A nanobody against a penicillin-binding C-terminal domain

The surface covered by this nanobody was mostly a stretch of beta strands, bearing aromatic and aliphatic side chains and bordered by loops and charged residues. It belonged to a penicillin-binding C-terminal domain-containing protein from a Verrucomicrobiota bacterium. Every structure here was predicted, and every effect came from comparing modelled interfaces, with nothing measured.

The target sequence was: MPRKLPPPFLPGTAAEFVARSGNVPRITSPSSEREILLTSANTIPLQAKADADVREIYWFAGKTFIGKGPPQEVVSWKASAGQYELIALDDHGRSASSAITVQ

The starting nanobody was: QVQLQESGGGLVQAGGSLRLSCAVSGITVTDLHMYWYRQAPGKQRELVAIILSNGSTDYADSAKGRFTISRDNTKNTVYLQMDNLKPEDTAVYYCNALDYIDGYWGQGTQVTVSS

Residues were numbered sequentially along each chain, not by an antibody scheme. In the starting model, the binder's CDR1 placed His33 against target Phe60 and Tyr35 against target Leu89, while Asp31 and His33 hydrogen-bonded to target Lys63. In CDR2, Ile50 and Asp58 met target Tyr58, and Leu52 lay on target Phe60 and Phe65. In CDR3, Leu98 rested on target Phe60, Ile87 and Leu89, and Asp99 formed a salt bridge with target Lys63. The framework took part too, with Arg45 and Leu47 bonding to the target around Asp91 and His92.

Each variant was made from the best design so far, which I'll call the reference, and compared with it. Mutations always refer to the binder.

We began with Asp58Glu and Leu98Tyr, which appeared to compromise predicted binding. Binder Asp58 had packed against and hydrogen-bonded to target Tyr58, and formed a salt bridge with target Lys68. Glutamate kept the charge but lengthened its reach, while tyrosine brought a ring and a hydroxyl to the greasy patch under Leu98. The variant could not be placed confidently on the target, so neither mutation could be singled out. The starting design remained the reference.

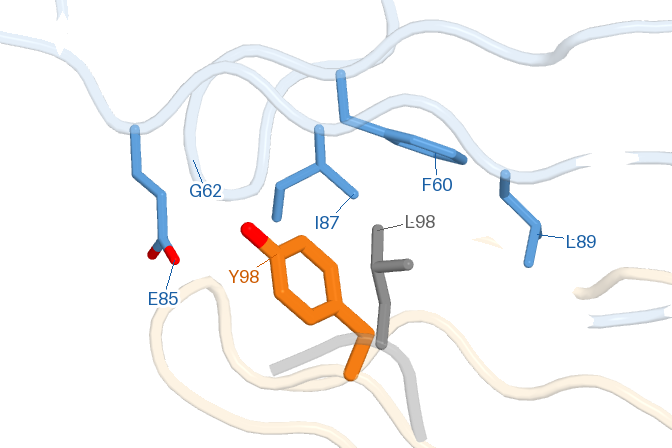
Leu98Tyr, laid onto the earlier pose near target Phe60, Ile87 and Leu89, with the old side chain gray, the new one orange and target residues blue. In every panel, a dashed line is a polar contact in that particular model; the discussion ignores those that don't recur across predictions.

Following Leu52Phe and Ile101Arg, predicted binding was enhanced. Binder Phe52 lay on target Phe60 and Phe65, as the leucine had, and a ring plausibly suited those aromatic neighbours. In CDR3, Ile101 had only grazed target Ile87, and the arginine found no stable partner. The binder also shifted: its Tyr37 gained packing on target His92 and its Asp58 on target Lys68, while its Leu98 left target Ile87 and other contacts loosened. The credit belonged to the pair, and both were carried into the new reference.

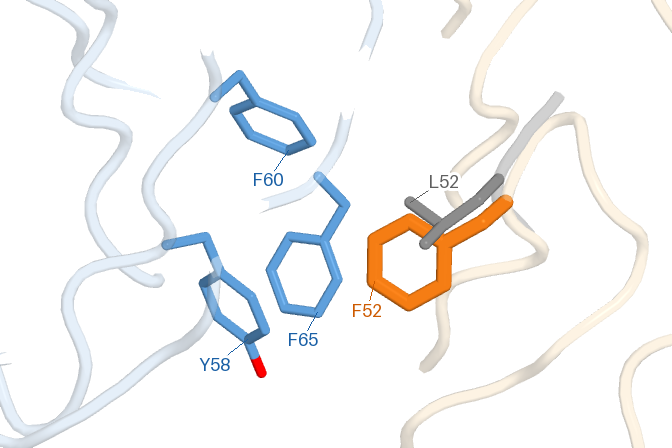
Leu52Phe beside target Tyr58, Phe60 and Phe65.

Introduced into the reference, Ser53Asp and Asn54Asp produced no net change in predicted binding. Binder position 53 brushed target Lys63 before and after, and position 54 had no lasting contact either way. Binder Gln44 picked up a hydrogen bond to target Arg94, but the added CDR2 charges seemed too peripheral to matter in this pose. The reference stayed.

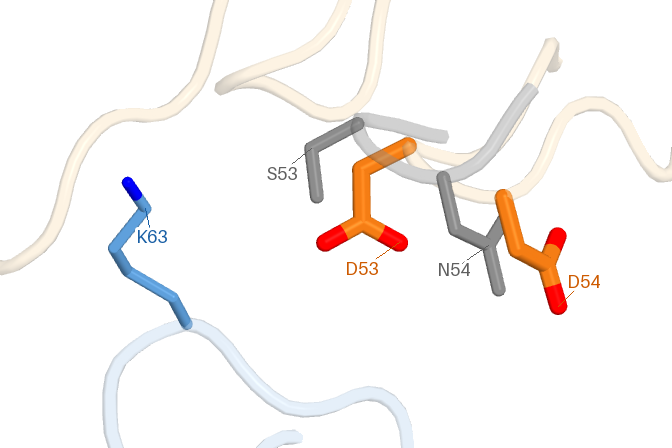
Ser53Asp and Asn54Asp with target Lys63.

The modelled complex suggested that Asp99Asn loosened binding. In this reference, binder Asp99 made only glancing contact with target Lys63, and asparagine lost even that, although binder Asp31 gained a salt bridge to the lysine. Since the mutation kept the shape and removed the charge, Asp99 may have offered an electrostatic attraction that needed little direct contact. The aspartate was kept.

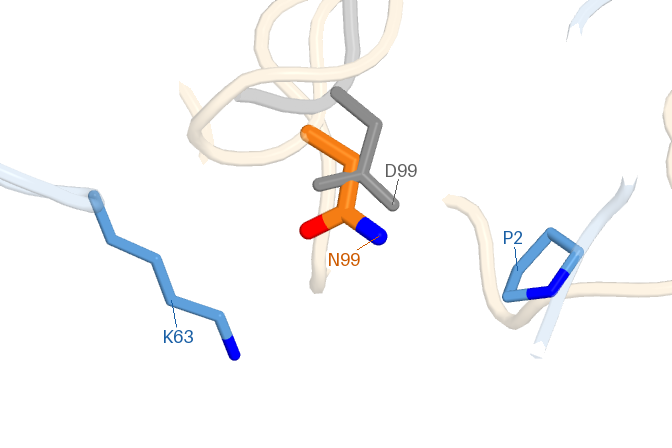
Asp99Asn with target Pro2 and Lys63.

Next came Asp31Arg with Asp58Asn, and predicted affinity worsened sharply. The model gave no trustworthy placement. Binder Asp31 had been at the fringe of target Lys63, where arginine would set one positive charge near another. Asparagine at binder position 58 could still hydrogen-bond, but could not keep the salt bridge to target Lys68. Either might have hurt, and neither was retained.

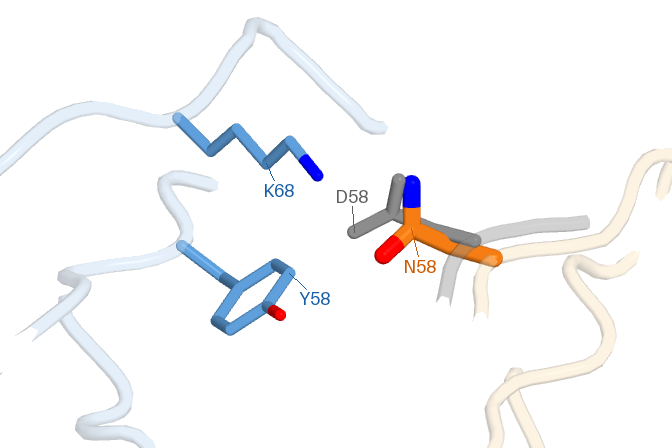
Asp58Asn with target Tyr58 and Lys68.

So, Ile50Val versus the reference: the variant was predicted to bind more weakly. Binder Ile50 had packed on target Tyr58, and with valine the complex no longer settled into a reliable pose. Valine is shorter by just one carbon, which suggested that this CDR2 position needed isoleucine's full reach to cover the ring. Ile50 stayed.

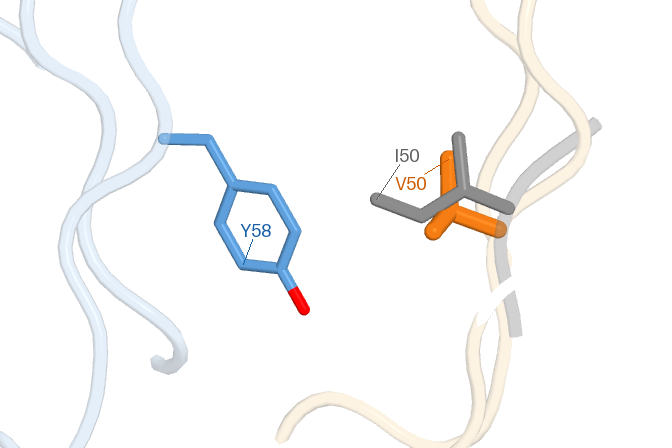
Ile50Val next to target Tyr58.

Tyr100Asp appeared, in the model, to compromise binding. The tyrosine in the binder's CDR3 had lain across target Gly62 and Lys63. Aspartate kept contact with the lysine alone, and renewed packing of binder Leu98 on target Ile87 did not make up the difference. An acid near a lysine sounds attractive, but a broad ring probably covered this loop better, especially at a glycine, where the backbone lies open. The reference was unchanged.

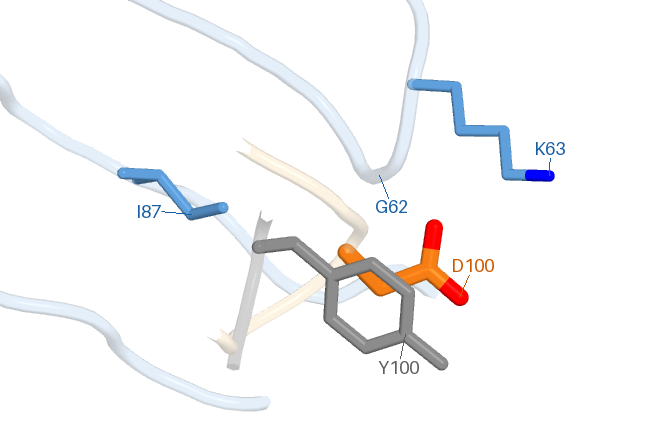
Tyr100Asp with target Gly62, Lys63 and Ile87.

Following Asp31Arg, Asp58Arg, Asp102Thr and Tyr104Thr, predicted binding was greatly reduced, and no dependable pose emerged. Binder positions 102 and 104, in CDR3, had held no steady contact with the target. The arginines, however, reversed the charges near target Lys63 and Lys68. Repulsion was a reasonable suspect, though unproven with so much changed at once. The set was dropped.

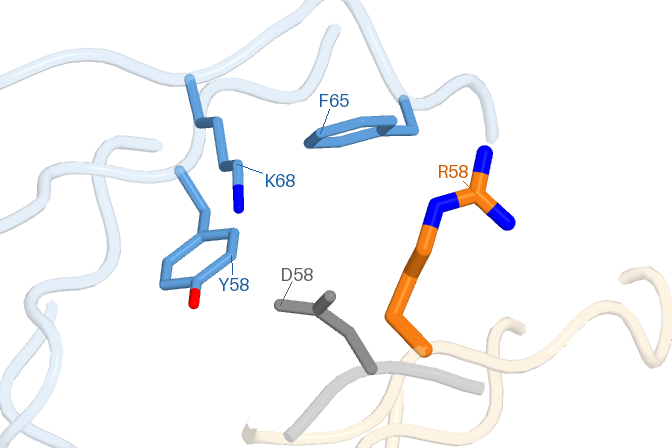
Asp58Arg with target Tyr58, Phe65 and Lys68.

Introduced together, Asp31Tyr, Asp58His, Tyr100Gln and Tyr104Trp produced a large loss in predicted binding. Again the acids near the target's lysines were gone, and glutamine also removed the ring that had covered target Gly62 and Lys63. The tryptophan enlarged a binder position with no regular partner. Without a credible pose, the loss could not be divided among them, and the reference stood.

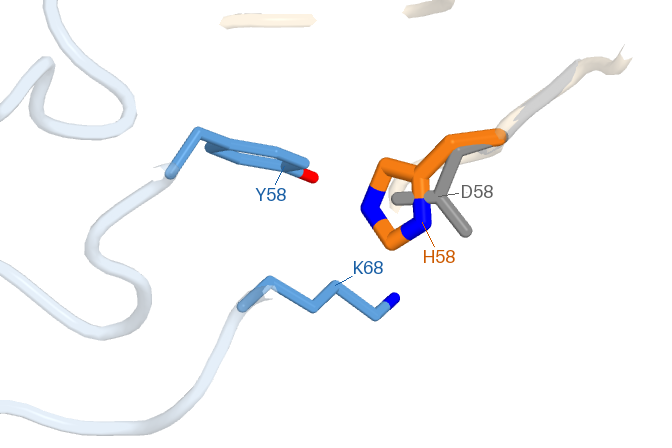
Asp58His, laid onto the earlier pose beside target Tyr58 and Lys68.

The modelled complex suggested that Asp58Val with Asp99Glu loosened binding considerably, leaving the binder's position uncertain. Valine could offer neither the hydrogen bond to target Tyr58 nor the salt bridge to target Lys68. Glutamate preserved the charge near target Lys63 and looked the milder mutation, but it was not tested alone. Neither went forward.

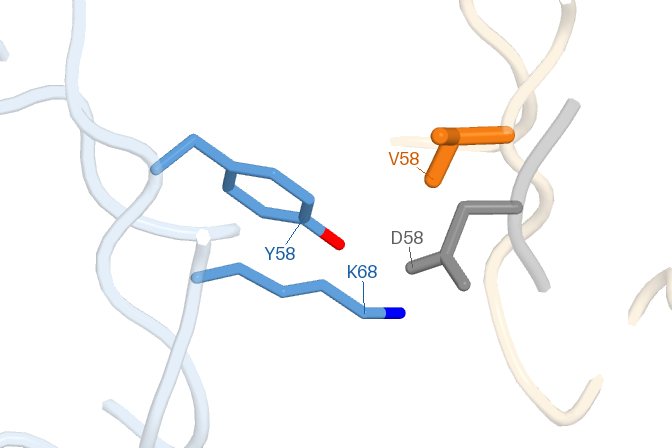
Asp58Val with target Tyr58 and Lys68.

Then came His33Lys, Phe52Ser, Ser53Gln and Asp102Gln, and predicted affinity worsened. The binder adopted a different pose. Its His33 had packed on target Phe60 and hydrogen-bonded to the backbone of target Lys63, whereas Lys33 merely grazed target Asp91. Binder Ser52 and Gln53 held no stable contacts, and Gln102 now lay on target Phe65. Losing both rings that met target Phe60 may have released the original arrangement. The reference was retained.

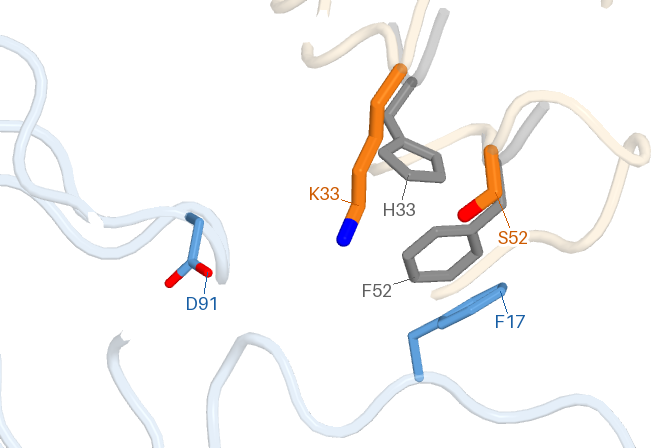
His33Lys and Phe52Ser, with the old binder laid onto the new pose near target Phe17 and Asp91.

So, Leu98Phe versus the reference: the variant was predicted to bind much more tightly. By this stage binder Leu98 was only skimming target Leu89. Phenylalanine packed on target Ile87, and the pose shifted so that binder Tyr100 reached Ile87 too. Here a single mutation did earn the credit, probably because the larger nonpolar side chain filled space over the strands that leucine had left open. The earlier tyrosine at this position had come with Asp58Glu, so it had never been a clean test of a ring. Phe98 entered the reference.

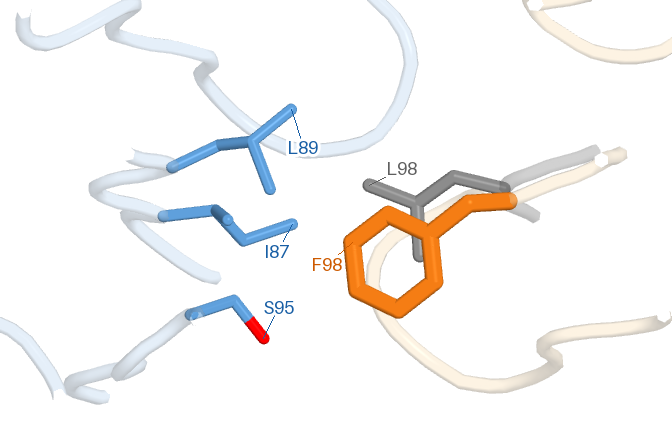
Leu98Phe with target Ile87, Leu89 and Ser95.

Tyr35Phe, Phe52Tyr, Ser53Asp and Thr57Ile together appeared to boost predicted binding. Binder position 35 stayed on target Leu89, shedding a hydroxyl beside that nonpolar partner, and position 52 stayed on target Phe60 and Phe65. Binder Asp53 only brushed target Lys63, and position 57 remained without a steady contact. Elsewhere, binder Phe98 gained target Phe60, and binder Lys64 no longer sat close to the like charge of target Lys68. Against that, binder Asp58 lost its hydrogen bond to target Tyr58, and binder Tyr100 left target Ile87. The contacts singled out no cause, and all four mutations were carried forward.

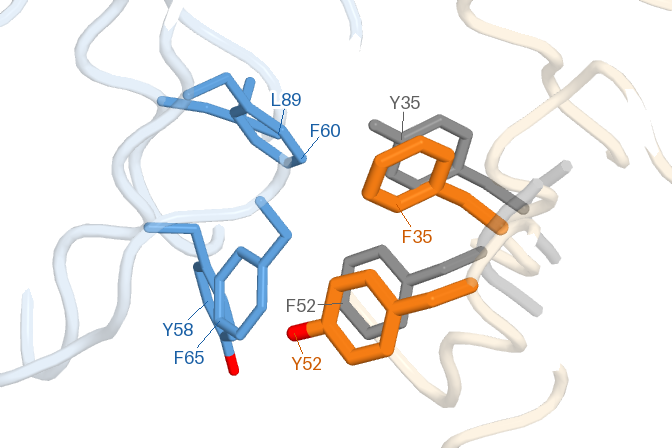
Phe52Tyr and Tyr35Phe with target Tyr58, Phe60, Phe65 and Leu89.

Following Phe35Met, Tyr52Ser, Phe98Val and Asp102Thr, predicted binding was greatly reduced. Binder Met35 still reached target Leu89, but Ser52 scarcely met target Phe60 and Phe65, and Val98 kept target Ile87 while losing Phe60. Binder position 102 lost a faint contact with target Arg3. The pose moved, and binder His33 traded its backbone hydrogen bond from target Lys63 to Gly62. Stripping the rings from this hydrophobic face was the likely trouble, and the reference kept them.

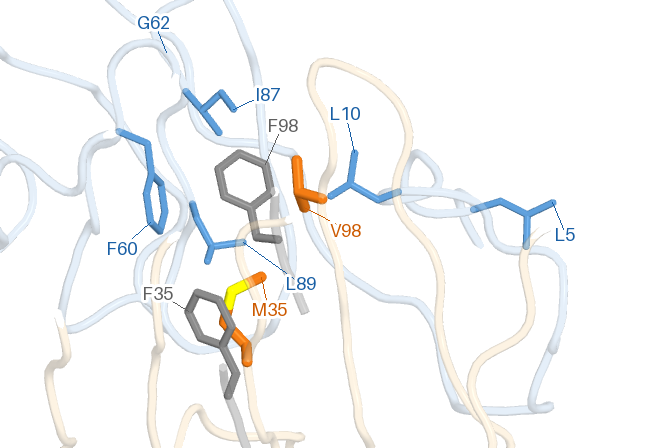
Phe98Val and Phe35Met with target Phe60, Gly62, Ile87 and Leu89.

Introduced into the reference, Ile50Phe, Phe98Tyr, Tyr100Asp and Arg101Ile produced a large predicted loss, with no convincing pose. Phenylalanine might have crowded target Tyr58, and the hydroxyl at binder position 98 might have sat poorly near target Phe60 and Ile87. Binder Arg101 had only skimmed target Arg3 and Lys4. Tyr100Asp, already unfavourable alone, removed a ring that now spanned target Gly62, Lys63 and Glu85. None was kept.

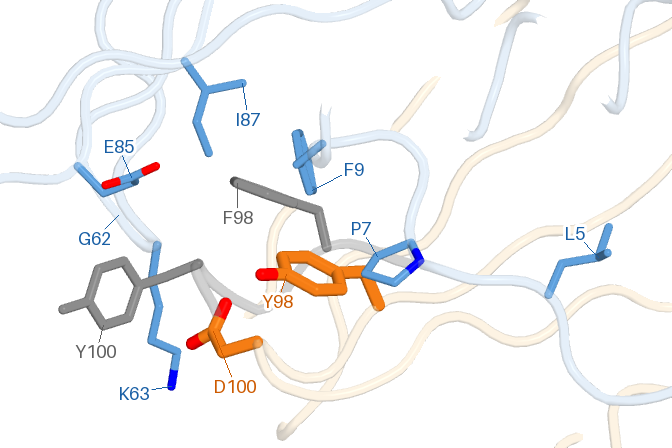
Phe98Tyr and Tyr100Asp with target Gly62, Lys63, Glu85 and Ile87.

The modelled complex suggested that Asp31Tyr with Phe35Asp loosened binding markedly, and the binder could not be positioned with confidence. Its Asp31 had hardly touched target Lys63, whereas its Phe35 had packed on target Leu89. Burying a carboxylate against leucine would cost hydration and offer no partner in return, making that the likelier problem. The reference held.

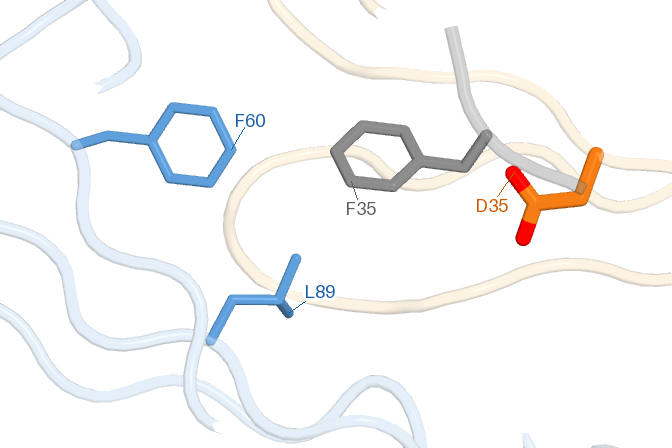
Phe35Asp with target Phe60 and Leu89.

Next were Asp58Trp and Tyr100Asn, and predicted affinity worsened steeply. Tryptophan replaced the binder's salt bridge to target Lys68 with uncharged bulk, while asparagine removed the ring over target Gly62, Lys63 and Glu85. No reliable pose remained to show which mattered more, and both were discarded.

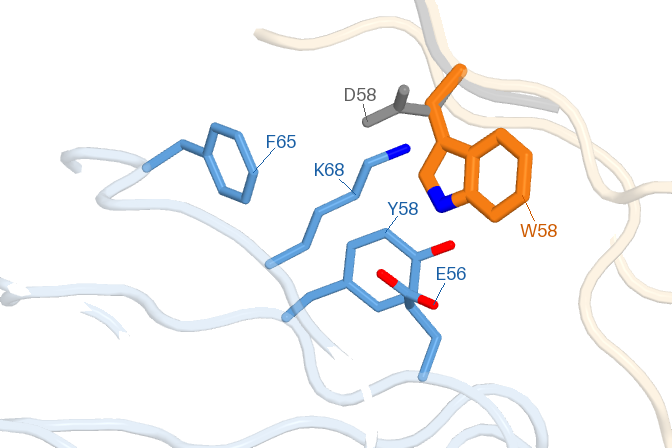
Asp58Trp, laid onto the earlier pose near target Glu56, Tyr58, Phe65 and Lys68.

So, Asp31Ala with Gly103Asn versus the reference: the variant was predicted to bind more tightly. Where binder Asp31 had only grazed target Lys63, Ala31 hydrogen-bonded to it through the backbone, which needs no acidic side chain. Binder position 103 gave up a faint contact with target Arg3. As the pose shifted, binder Phe98 added target Leu89 and Ser95, and binder Tyr100 regained target Ile87. Better seating of CDR3 may have explained the gain, though neither mutation was isolated. Both joined the reference.

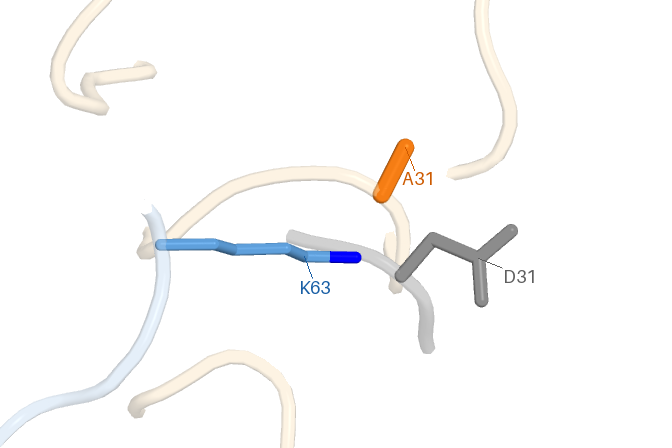
Asp31Ala beside target Lys63.

Ala31Asp, His33Asn, Tyr52Phe and Phe98Leu appeared to compromise predicted binding. Binder positions 31, 33 and 52 kept their contacts with target Lys63, Phe60 and Phe65. Leu98, however, held only target Phe60, giving up Ile87, Leu89 and Ser95, and binder Tyr100 lost target Glu85 and Ile87. New contacts, including binder Phe35 on target Phe60, did not compensate. This fitted the earlier advantage of phenylalanine at 98, though the other mutations may have contributed. The reference stayed.

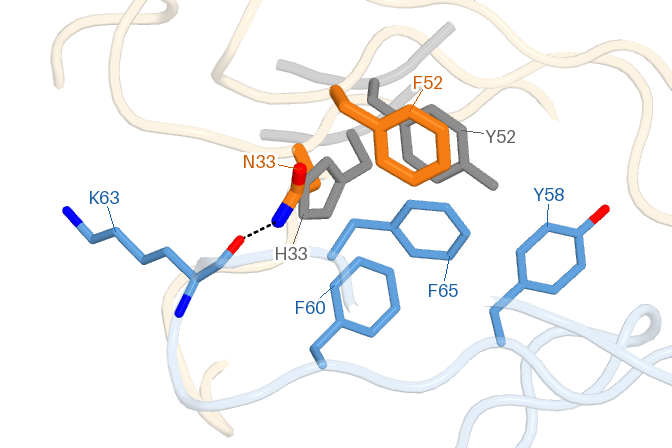
Tyr52Phe and His33Asn with target Tyr58, Phe60, Lys63 and Phe65.

The best design overall therefore carried Asp31Ala, Tyr35Phe, Leu52Tyr, Ser53Asp, Thr57Ile, Leu98Phe, Ile101Arg and Gly103Asn. It was predicted to bind far better than the start, with a confidently modelled interface in which binder Asp53 now formed a salt bridge with target Lys63.

Its sequence was: QVQLQESGGGLVQAGGSLRLSCAVSGITVTALHMFWYRQAPGKQRELVAIIYDNGSIDYADSAKGRFTISRDNTKNTVYLQMDNLKPEDTAVYYCNAFDYRDNYWGQGTQVTVSS

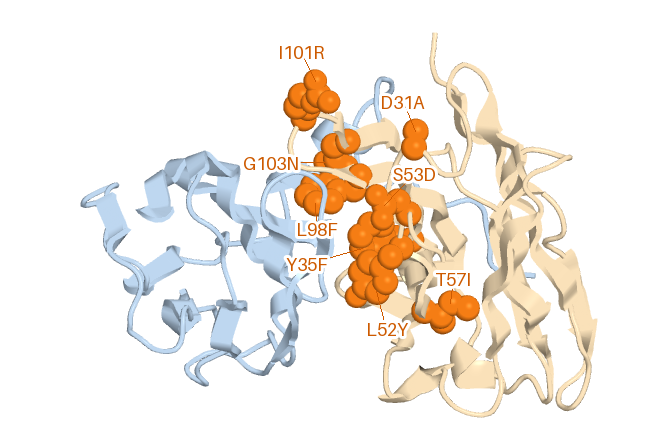
The whole final complex, with the target pale blue, the binder pale orange and side chains that differ from the start as orange spheres.

What did this target want? The predictions favoured broad hydrophobic cover of its strands, most clearly phenylalanine at binder position 98 over target Phe60, Ile87, Leu89 and Ser95. They favoured keeping isoleucine at 50 against target Tyr58, tyrosine at 100 across target Gly62 and Lys63, and aspartate at 99. With less direct support, they favoured rings at 35 on target Leu89 and at 52 on target Phe60 and Phe65, and histidine at 33. Aspartate at 58, paired with target Lys68, also looked worth preserving: every replacement lost a confident pose, although none was made alone. Binder position 31 could bond through its backbone, while framework Tyr37, Gln44, Arg45 and Leu47 held the target's Asp91 to Arg94 segment. The predictions argued against shrinking the packing side chains, putting charge on the hydrophobic face, or bringing positive charge toward the target's Lys63 and Lys68.